The target is a DUF7007 domain-containing protein from Sphingomonas, and the chain used here may be one domain of it. The binder is a minibinder of 76 residues. Every structure and every ranking below comes from a prediction model; none was measured in the laboratory.

Target sequence: MPEALRLDSIYYEEDVNWSLVVIGFEAEFAKLKDQNFDIERDLAHQTARHWRPCQYGAFTGEVITPSDSYVLKKVEILEASIGEIGVRSASGDWADWVPKGKVGVTGQRIVGCDHLGFVRYEGPDFPGLCDAARYDSTRPVNTFAALGVELLPSP

Starting design: GREERFIHQMDLPAGIRIVLREVDGRFVFRIEYPPGVSRRDLARALRRYLRAILRDLGPRPEIIRAFLRFVRRVLR

This is the structural model for those sequences.
Amino acid sequence: MPEALRLDSIYYEEDVNWSLVVIGFEAEFAKLKDQNFDIERDLAHQTARHWRPCQYGAFTGEVITPSDSYVLKKVEILEASIGEIGVRSASGDWADWVPKGKVGVTGQRIVGCDHLGFVRYEGPDFPGLCDAARYDSTRPVNTFAALGVELLPSP
Amino acid sequence: GREERFIHQMDLPAGIRIVLREVDGRFVFRIEYPPGVSRRDLARALRRYLRAILRDLGPRPEIIRAFLRFVRRVLR
């Protein structure tokens, strides 16, 4: 289920907003006797739990934890990373300056995130290199410490 | 076989993130952003990302073409 809800180029805000509509008007949608309503209802609840946990919890009364919600897990990781240098941009070895097998990174100090798990950076840029095998573009953030980044001279 | 290769990723203003991978020889872009991001913010981020990939990867016609098609889909 969480993998079906992963962000990619085809996942749209519309699906998340629709899930909240289904939850908010559940009794009316049940009256429409949609042949797949039970499946759609379950998917809507899972979508809202993962992507809008604050709104979902406030509406349903359910206590939602990071183990239950992608967004809450993302926020937890980012909040634990405040003060660390996080990768703001990364280039694979397609870039001429990046040695084969490495990822070239530019990091900035993590100072916070919003309630939806979008990171906020401040301060100077720190260039570096890490092994490509350690970089994971699906993480909420890749920190310099977790990647074992070799710092490069700043321009 | 199916082959994926990380090429580029950047966090941009307004909470926007763009990721570029190569999947089975094709260039695949993904964009993430919070609710309420305006079309103007998306356009600005996409322009900034184009400058970043030109700077970091050089002028690669096949990547640029794929990116421009992606821009059309995002800014529809």

The starting design lays its first strand along the target strand that holds Arg88, Ala90 and Gly92. Binder residues Ile7, Gln9 and Asp11 pair with those three, backbone to backbone. Between them, side chains reach sideways: Phe6 rests among Ala90, Gly92, Val103, Tyr135 and Ser137, while Gln9 hydrogen-bonds to Tyr135.

The second landmark is the target's Trp94. Binder residues Arg5, Ile7, Phe27, Leu57, Arg60 and Ile63 all touch it, and Arg5 and Arg60 also form salt bridges with the target's Asp93 and Asp96. At the edges, Arg17 hydrogen-bonds to the target's 139–140 loop, and Pro34 and Pro35 cover a patch that includes Arg52, Leu116 and Phe118.

In each exercise below, one mutant is compared with the parent, the best design so far. Try to guess the result before reading the answer.

## Mutant 1: Q9E

Gln9 sits mid-strand in the binder. Its backbone pairs with the target's Ala90, and its side chain hydrogen-bonds to Tyr135 and lies against Ser137. What happens when a swap gives this side chain a negative charge at nearly the same size?

Prediction: the mutant ranks far worse, and the parent stays. The model cannot settle on a placement for the binder, so there are no new contacts to read. A likely reason is that a charge is unwelcome where a neutral amide sat.

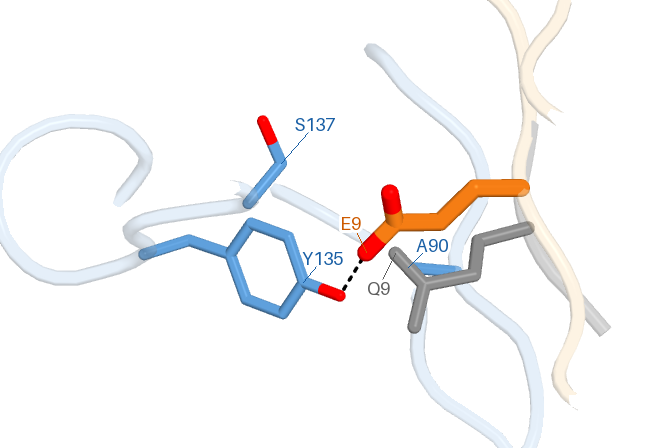
Close-up of Q9E with the old side chain in gray, the new one in orange and the target's Ala90, Tyr135 and Ser137 in blue. Each close-up shows one of several predicted models, with close polar atoms joined by dashes; the text follows the consensus of the predictions, so the two can differ.

## Mutant 2: Q9P

The same Gln9, with the same contacts to Ala90, Tyr135 and Ser137, is now swapped for proline. Can a rigid residue stand in the middle of this strand?

Prediction: the calculation strongly disfavors it, ranking it far worse than the parent, which is kept. Again no reliable placement emerges. Proline fits poorly into paired strands, and that probably counts against it here.

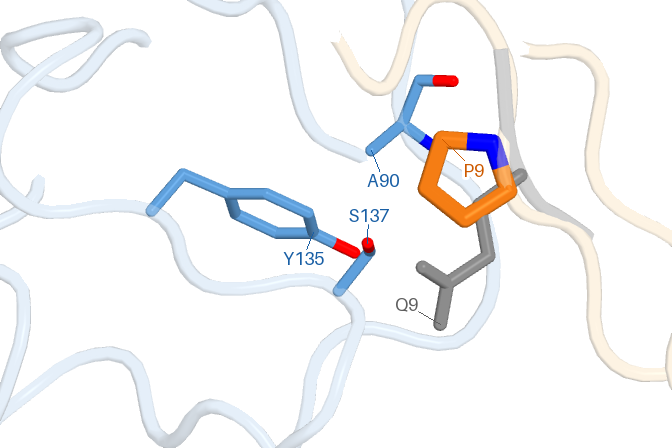
Close-up of Q9P, the variant laid onto the earlier design's pose, with the target's Ala90, Tyr135 and Ser137.

## Mutant 3: R17L

Arg17, on the binder's second strand, uses its side chain to hydrogen-bond to the backbone of the target's Arg139 and Pro140. Could a greasy leucine serve at this edge instead?

Prediction: this is a far poorer predicted binder, and the parent is unchanged. The model finds no dependable pose. Leucine's side chain cannot hydrogen-bond, so the link to the 139–140 loop is probably what is missed.

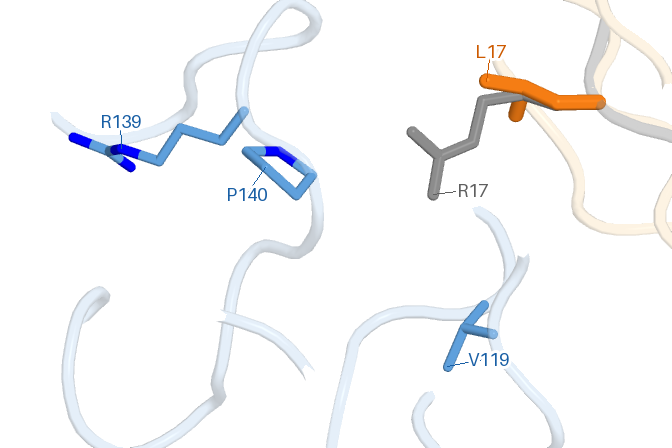
Close-up of R17L, the variant laid onto the earlier design's pose, with the target's Val119, Arg139 and Pro140.

## Mutant 4: R60I

Arg60 lies in a binder loop. It covers Trp94, hydrogen-bonds to that residue's backbone and forms a salt bridge with the target's Asp96. Does isoleucine, which can still cover the tryptophan, do as well?

Prediction: the mutant ranks worse, so the parent carries on. Ile60 does stay against Trp94, and the backbone of Asp56 picks up a hydrogen bond to Trp97, but Phe6 loses Val103. The likely cost is the positive charge that faced Asp96.

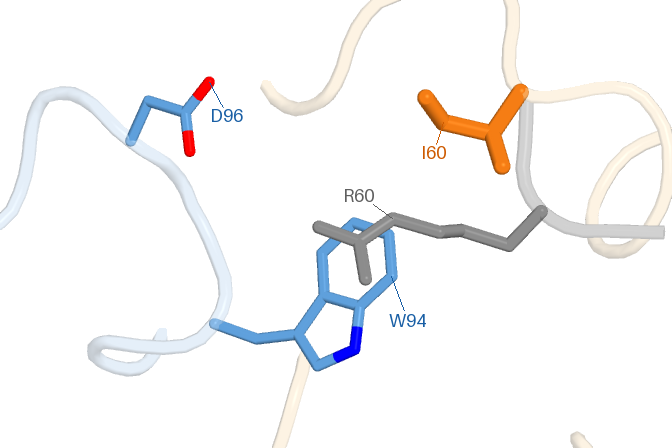
Close-up of R60I with the target's Trp94 and Asp96.

## Mutant 5: D11Y

Asp11 is near the end of the binder's first strand. Its backbone pairs with the target's Arg88, and its side chain touches Arg88 and hydrogen-bonds to Tyr121. What does a swap to a large aromatic residue with a hydroxyl do?

Prediction: the mutant is predicted to bind better and becomes the new parent. The backbone pairing with Arg88 survives, while the Tyr11 side chain hydrogen-bonds to Asn142 and to the backbone of Arg139, and also touches Val87. The binder shifts somewhat: Gln9 now reaches the backbone of Ser137, Arg17 that of Thr138, and Arg21 hydrogen-bonds to Ser137. Met10 leaves Ser89, and Phe6 leaves Ser137. Tyrosine's longer reach, with a polar tip, probably helps, though the shift makes its own share hard to isolate.

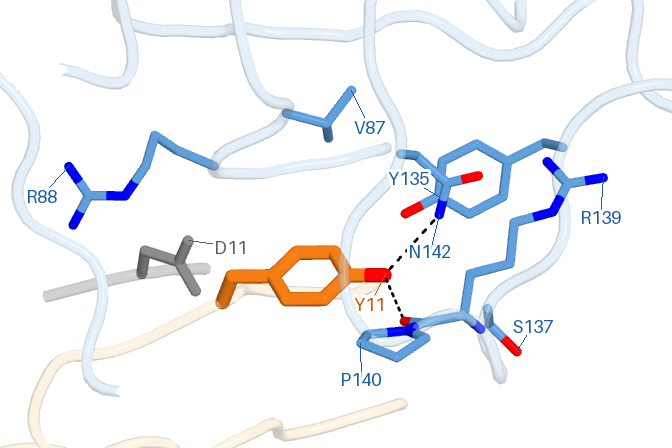
Close-up of D11Y with the target's Val87, Arg88, Tyr135, Ser137, Arg139, Pro140 and Asn142.

## Mutant 6: L57I

Leu57, on the binder's first helix, rests on the target's Trp94 and Ala95. Isoleucine has the same atoms in a different branching. Is that difference too small to matter?

Prediction: the mutant ranks worse, and the parent holds. Ile57 keeps Trp94 but not Ala95, and the binder moves. Arg5 loses both Asp93 and Trp94, and Phe27 also leaves the tryptophan; the backbone of Ile7 gains a hydrogen bond to Trp94. The changed shape of the side chain probably fits less well against the tryptophan.

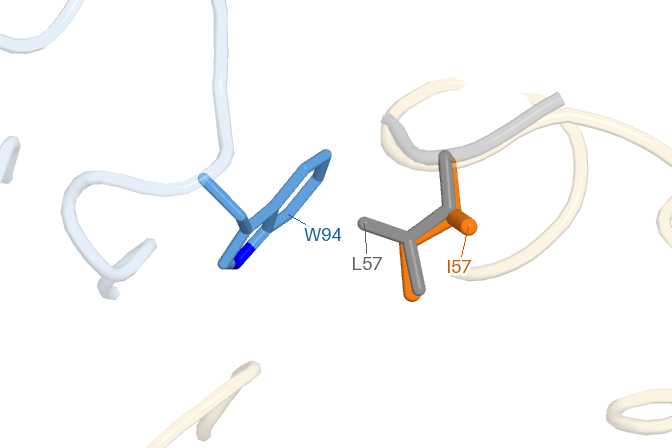
Close-up of L57I, the old binder laid onto the new pose, with the target's Trp94.

## Mutant 7: P34R

Pro34, in a binder loop, touches the target's Trp51 and Phe118. A swap to arginine adds length and a positive charge. Will that find a partner, and will it pay?

Prediction: the calculation disfavors it, and the parent remains. Arg34 does find a partner, a salt bridge with Asp114, and keeps Phe118. But the binder shifts: Arg5 loses its salt bridge with Asp93, and Tyr11 loses its hydrogen bonds to Asn142 and the backbone of Arg139. The new salt bridge probably does not repay those losses.

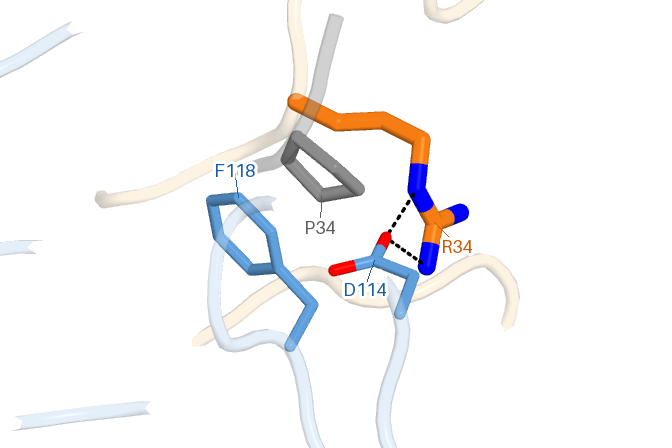
Close-up of P34R, the old binder laid onto the new pose, with the target's Asp114 and Phe118.

## Mutant 8: Q9L

Back to Gln9, which in the current parent pairs with Ala90, hydrogen-bonds to Tyr135 and to the backbone of Ser137, and lies against Ser137. Leucine is similar in size but has no polar group. Is size enough?

Prediction: the mutant ranks far worse, and the parent is retained. No trustworthy pose comes out. Leucine cannot replace the side chain's hydrogen bonds, which is the likely reason.

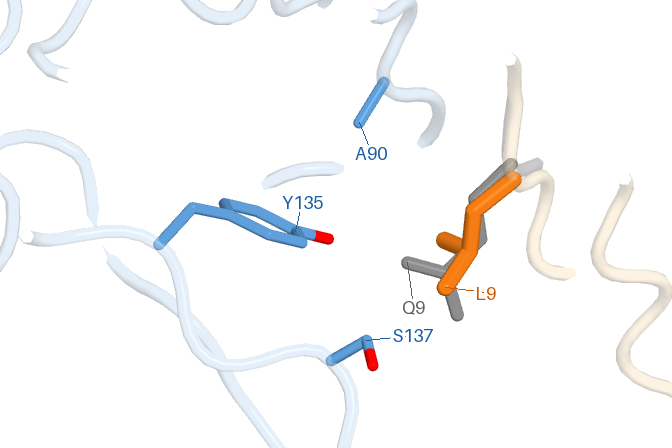
Close-up of Q9L with the target's Ala90, Tyr135 and Ser137.

## Mutant 9: R21L

Arg21, on the binder's second strand, has a single recorded contact, a hydrogen bond to the target's Ser137. How much does one peripheral bond matter when leucine takes its place?

Prediction: this is a poorer predicted binder, and the parent stays. Leu21 makes no lasting contact with the target. Arg17 also loses the backbone of Thr138, and Tyr11 loses Val87 and Asn142, while Phe6 gains Ser137. The missing polar group at position 21 probably contributes.

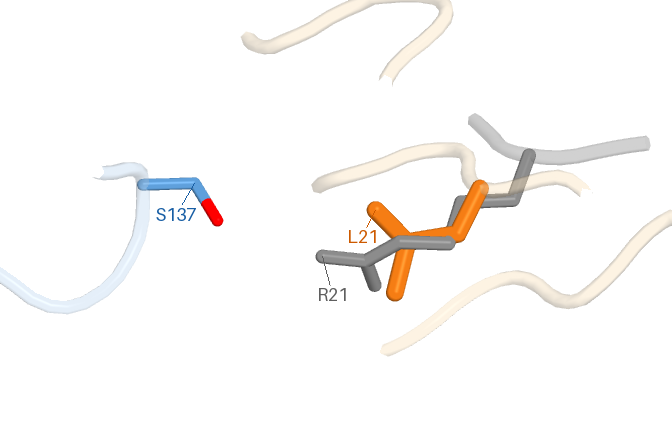
Close-up of R21L with the target's Ser137.

## Mutant 10: P35W

Pro35, beside Pro34 in the loop, now rests on the target's Val16 and Trp51. Tryptophan is the largest side chain available. Does more surface against this patch help?

Prediction: the mutant ranks about level with the parent, which is therefore kept. Trp35 touches the same two residues, Val16 and Trp51, and Phe6 gains Ser137. The near tie fits a swap that leaves the local contacts alike.

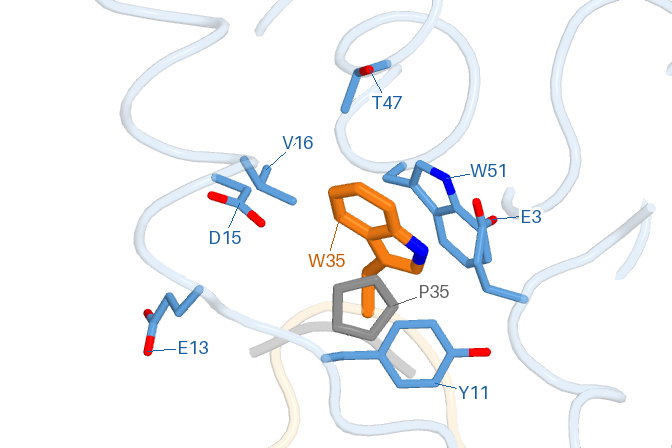
Close-up of P35W with the target's Glu3, Tyr11, Glu13, Asp15, Val16, Thr47 and Trp51.

## Mutant 11: F6M

Phe6, on the binder's first strand, nestles among the target's Ala90, Ser91, Gly92, Val103 and Tyr135. Methionine is also hydrophobic, but flexible and without a ring. Can it fill the same place?

Prediction: it is predicted to bind far worse, and the parent stands. The model gives no firm placement. Losing the aromatic ring is the likely cause, since both residues are hydrophobic.

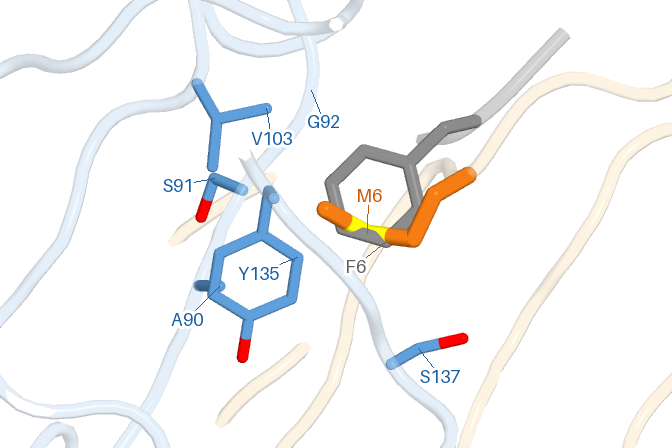
Close-up of F6M with the target's Ala90, Ser91, Gly92, Val103, Tyr135 and Ser137.

## Mutant 12: P35R

Pro35 again, resting on Val16 and Trp51. This time the swap brings a long, positively charged side chain. Does the loop tolerate it?

Prediction: the mutant ranks far worse, leaving the parent in place. The binder's position cannot be modelled reliably. A charge probably sits badly against a patch made of valine and tryptophan.

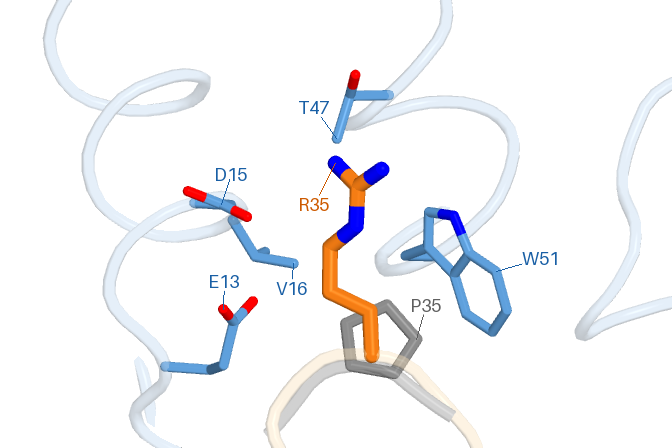
Close-up of P35R, the variant laid onto the earlier design's pose, with the target's Glu13, Asp15, Val16, Thr47 and Trp51.

## Mutant 13: R5K

Arg5, at the start of the binder's first strand, forms a salt bridge with Asp93 and lies over Trp94. Lysine carries the same charge. Are the two interchangeable here?

Prediction: the calculation disfavors the swap, and the parent is kept. Lys5 holds both contacts, so position 5 itself does not explain the drop. Elsewhere, Arg60 loses its salt bridge with Asp96 and the backbone of Asp56 loses Trp97, while Phe6 gains Ser137. Those distant losses may account for the result.

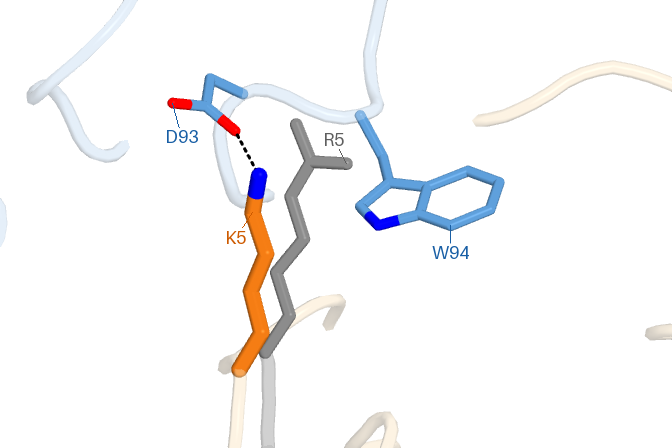
Close-up of R5K with the target's Asp93 and Trp94.

## Mutant 14: P35Q

At Pro35, still against Val16 and Trp51, glutamine offers a polar side chain without a charge. Where does it fall?

Prediction: the mutant ranks worse, and the parent goes on. Gln35 keeps Val16 and Trp51 and even adds the target's own Tyr11, while Phe6 gains Ser137. Since no contact is lost, the likelier cost is placing a polar group on a mostly hydrophobic patch.

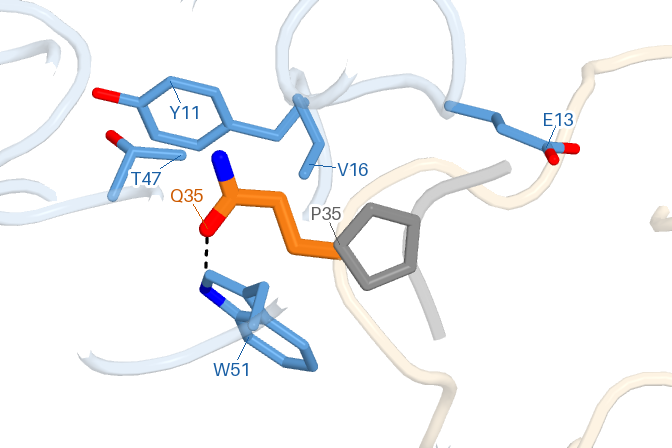
Close-up of P35Q with the target's Tyr11, Glu13, Val16, Thr47 and Trp51.

## Mutant 15: Q9V

Gln9 still bonds to Ala90, Tyr135 and the backbone of Ser137. Valine is a residue that strands generally accept well. Does a strand-friendly side chain suffice?

Prediction: this is a far poorer predicted binder, and the parent remains. Val9 keeps the backbone pairing with Ala90 but loses Tyr135 and Ser137. The binder shifts, Phe6 leaves Val103 and Tyr135, and Arg55 and Met10 pick up Ser89. Valine's lack of a polar group is the probable problem.

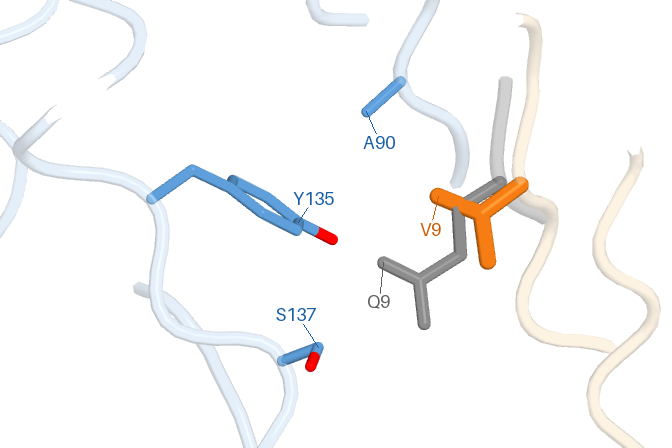
Close-up of Q9V with the target's Ala90, Tyr135 and Ser137.

## Mutant 16: I63V

Ile63, on the binder's second helix, touches Trp94. Valine is one carbon shorter. Does trimming this contact matter?

Prediction: the mutant is favored by the calculation and becomes the new parent. Val63 still rests on Trp94, and the only listed change is that Tyr11 no longer touches Val87. The contacts do not explain the gain.

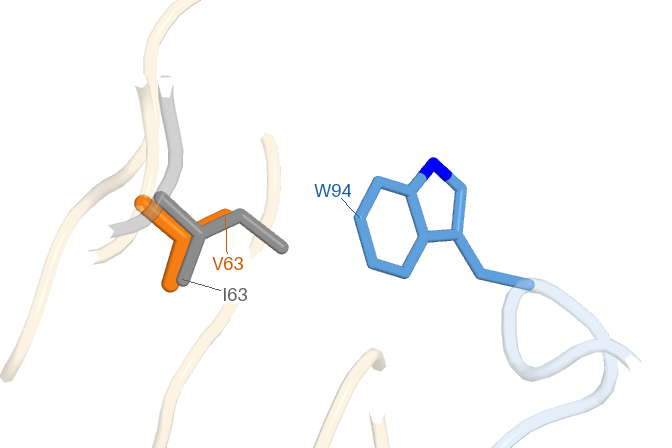
Close-up of I63V with the target's Trp94.

## The final design

The best design overall is the parent carrying D11Y/I63V, which ranks far better than the starting design.

Final design: GREERFIHQMYLPAGIRIVLREVDGRFVFRIEYPPGVSRRDLARALRRYLRAILRDLGPRPEVIRAFLRFVRRVLR

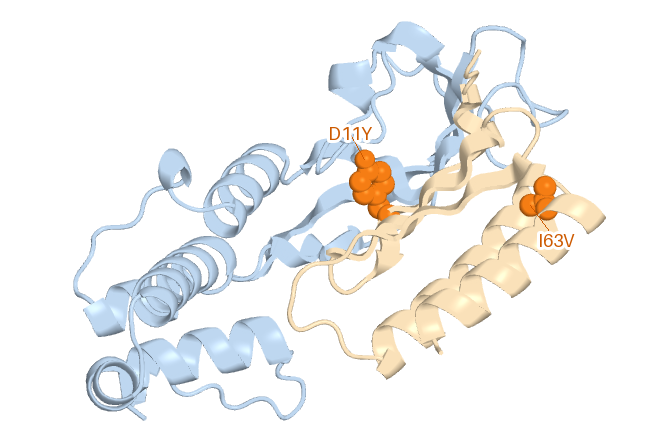
The whole final complex, with the target in pale blue, the binder in pale orange and the side chains that differ from the start as orange spheres.

## What this target wants from a binder

The predictions favor a strand laid along target residues 88 to 92, with side chains chosen position by position. Position 9 wants a neutral polar side chain: glutamine reaches Tyr135 and Ser137, and glutamate, proline, leucine and valine all rank far worse. Keeping the backbone pairing is not enough, as valine shows. Position 6 wants an aromatic ring, at least in preference to methionine. Position 11 favors tyrosine over aspartate, with its polar tip near Arg139 and Asn142.

Around Trp94, the predictions favor hydrophobic cover plus positive charge. Leucine is preferred to isoleucine at 57, and valine to isoleucine at 63, for reasons the contacts leave open. Arginine suits positions 5 and 60, near Asp93 and Asp96; at 5, even lysine ranks worse.

Toward the 137–140 loop, arginines at 17 and 21 supply hydrogen bonds that leucine cannot, and the loss at 17 is the more severe. On the patch of Val16, Trp51 and Phe118, proline serves well at 34 and 35. Tryptophan is about equal at 35, but glutamine is worse and arginine far worse.

What to avoid, then, is charge or proline in the middle of the strand, greasy replacements for side chains that hydrogen-bond, and charge on the Val16 and Trp51 patch. A new salt bridge is no guarantee either: the one P34R gains with Asp114 comes with losses elsewhere and a worse predicted rank.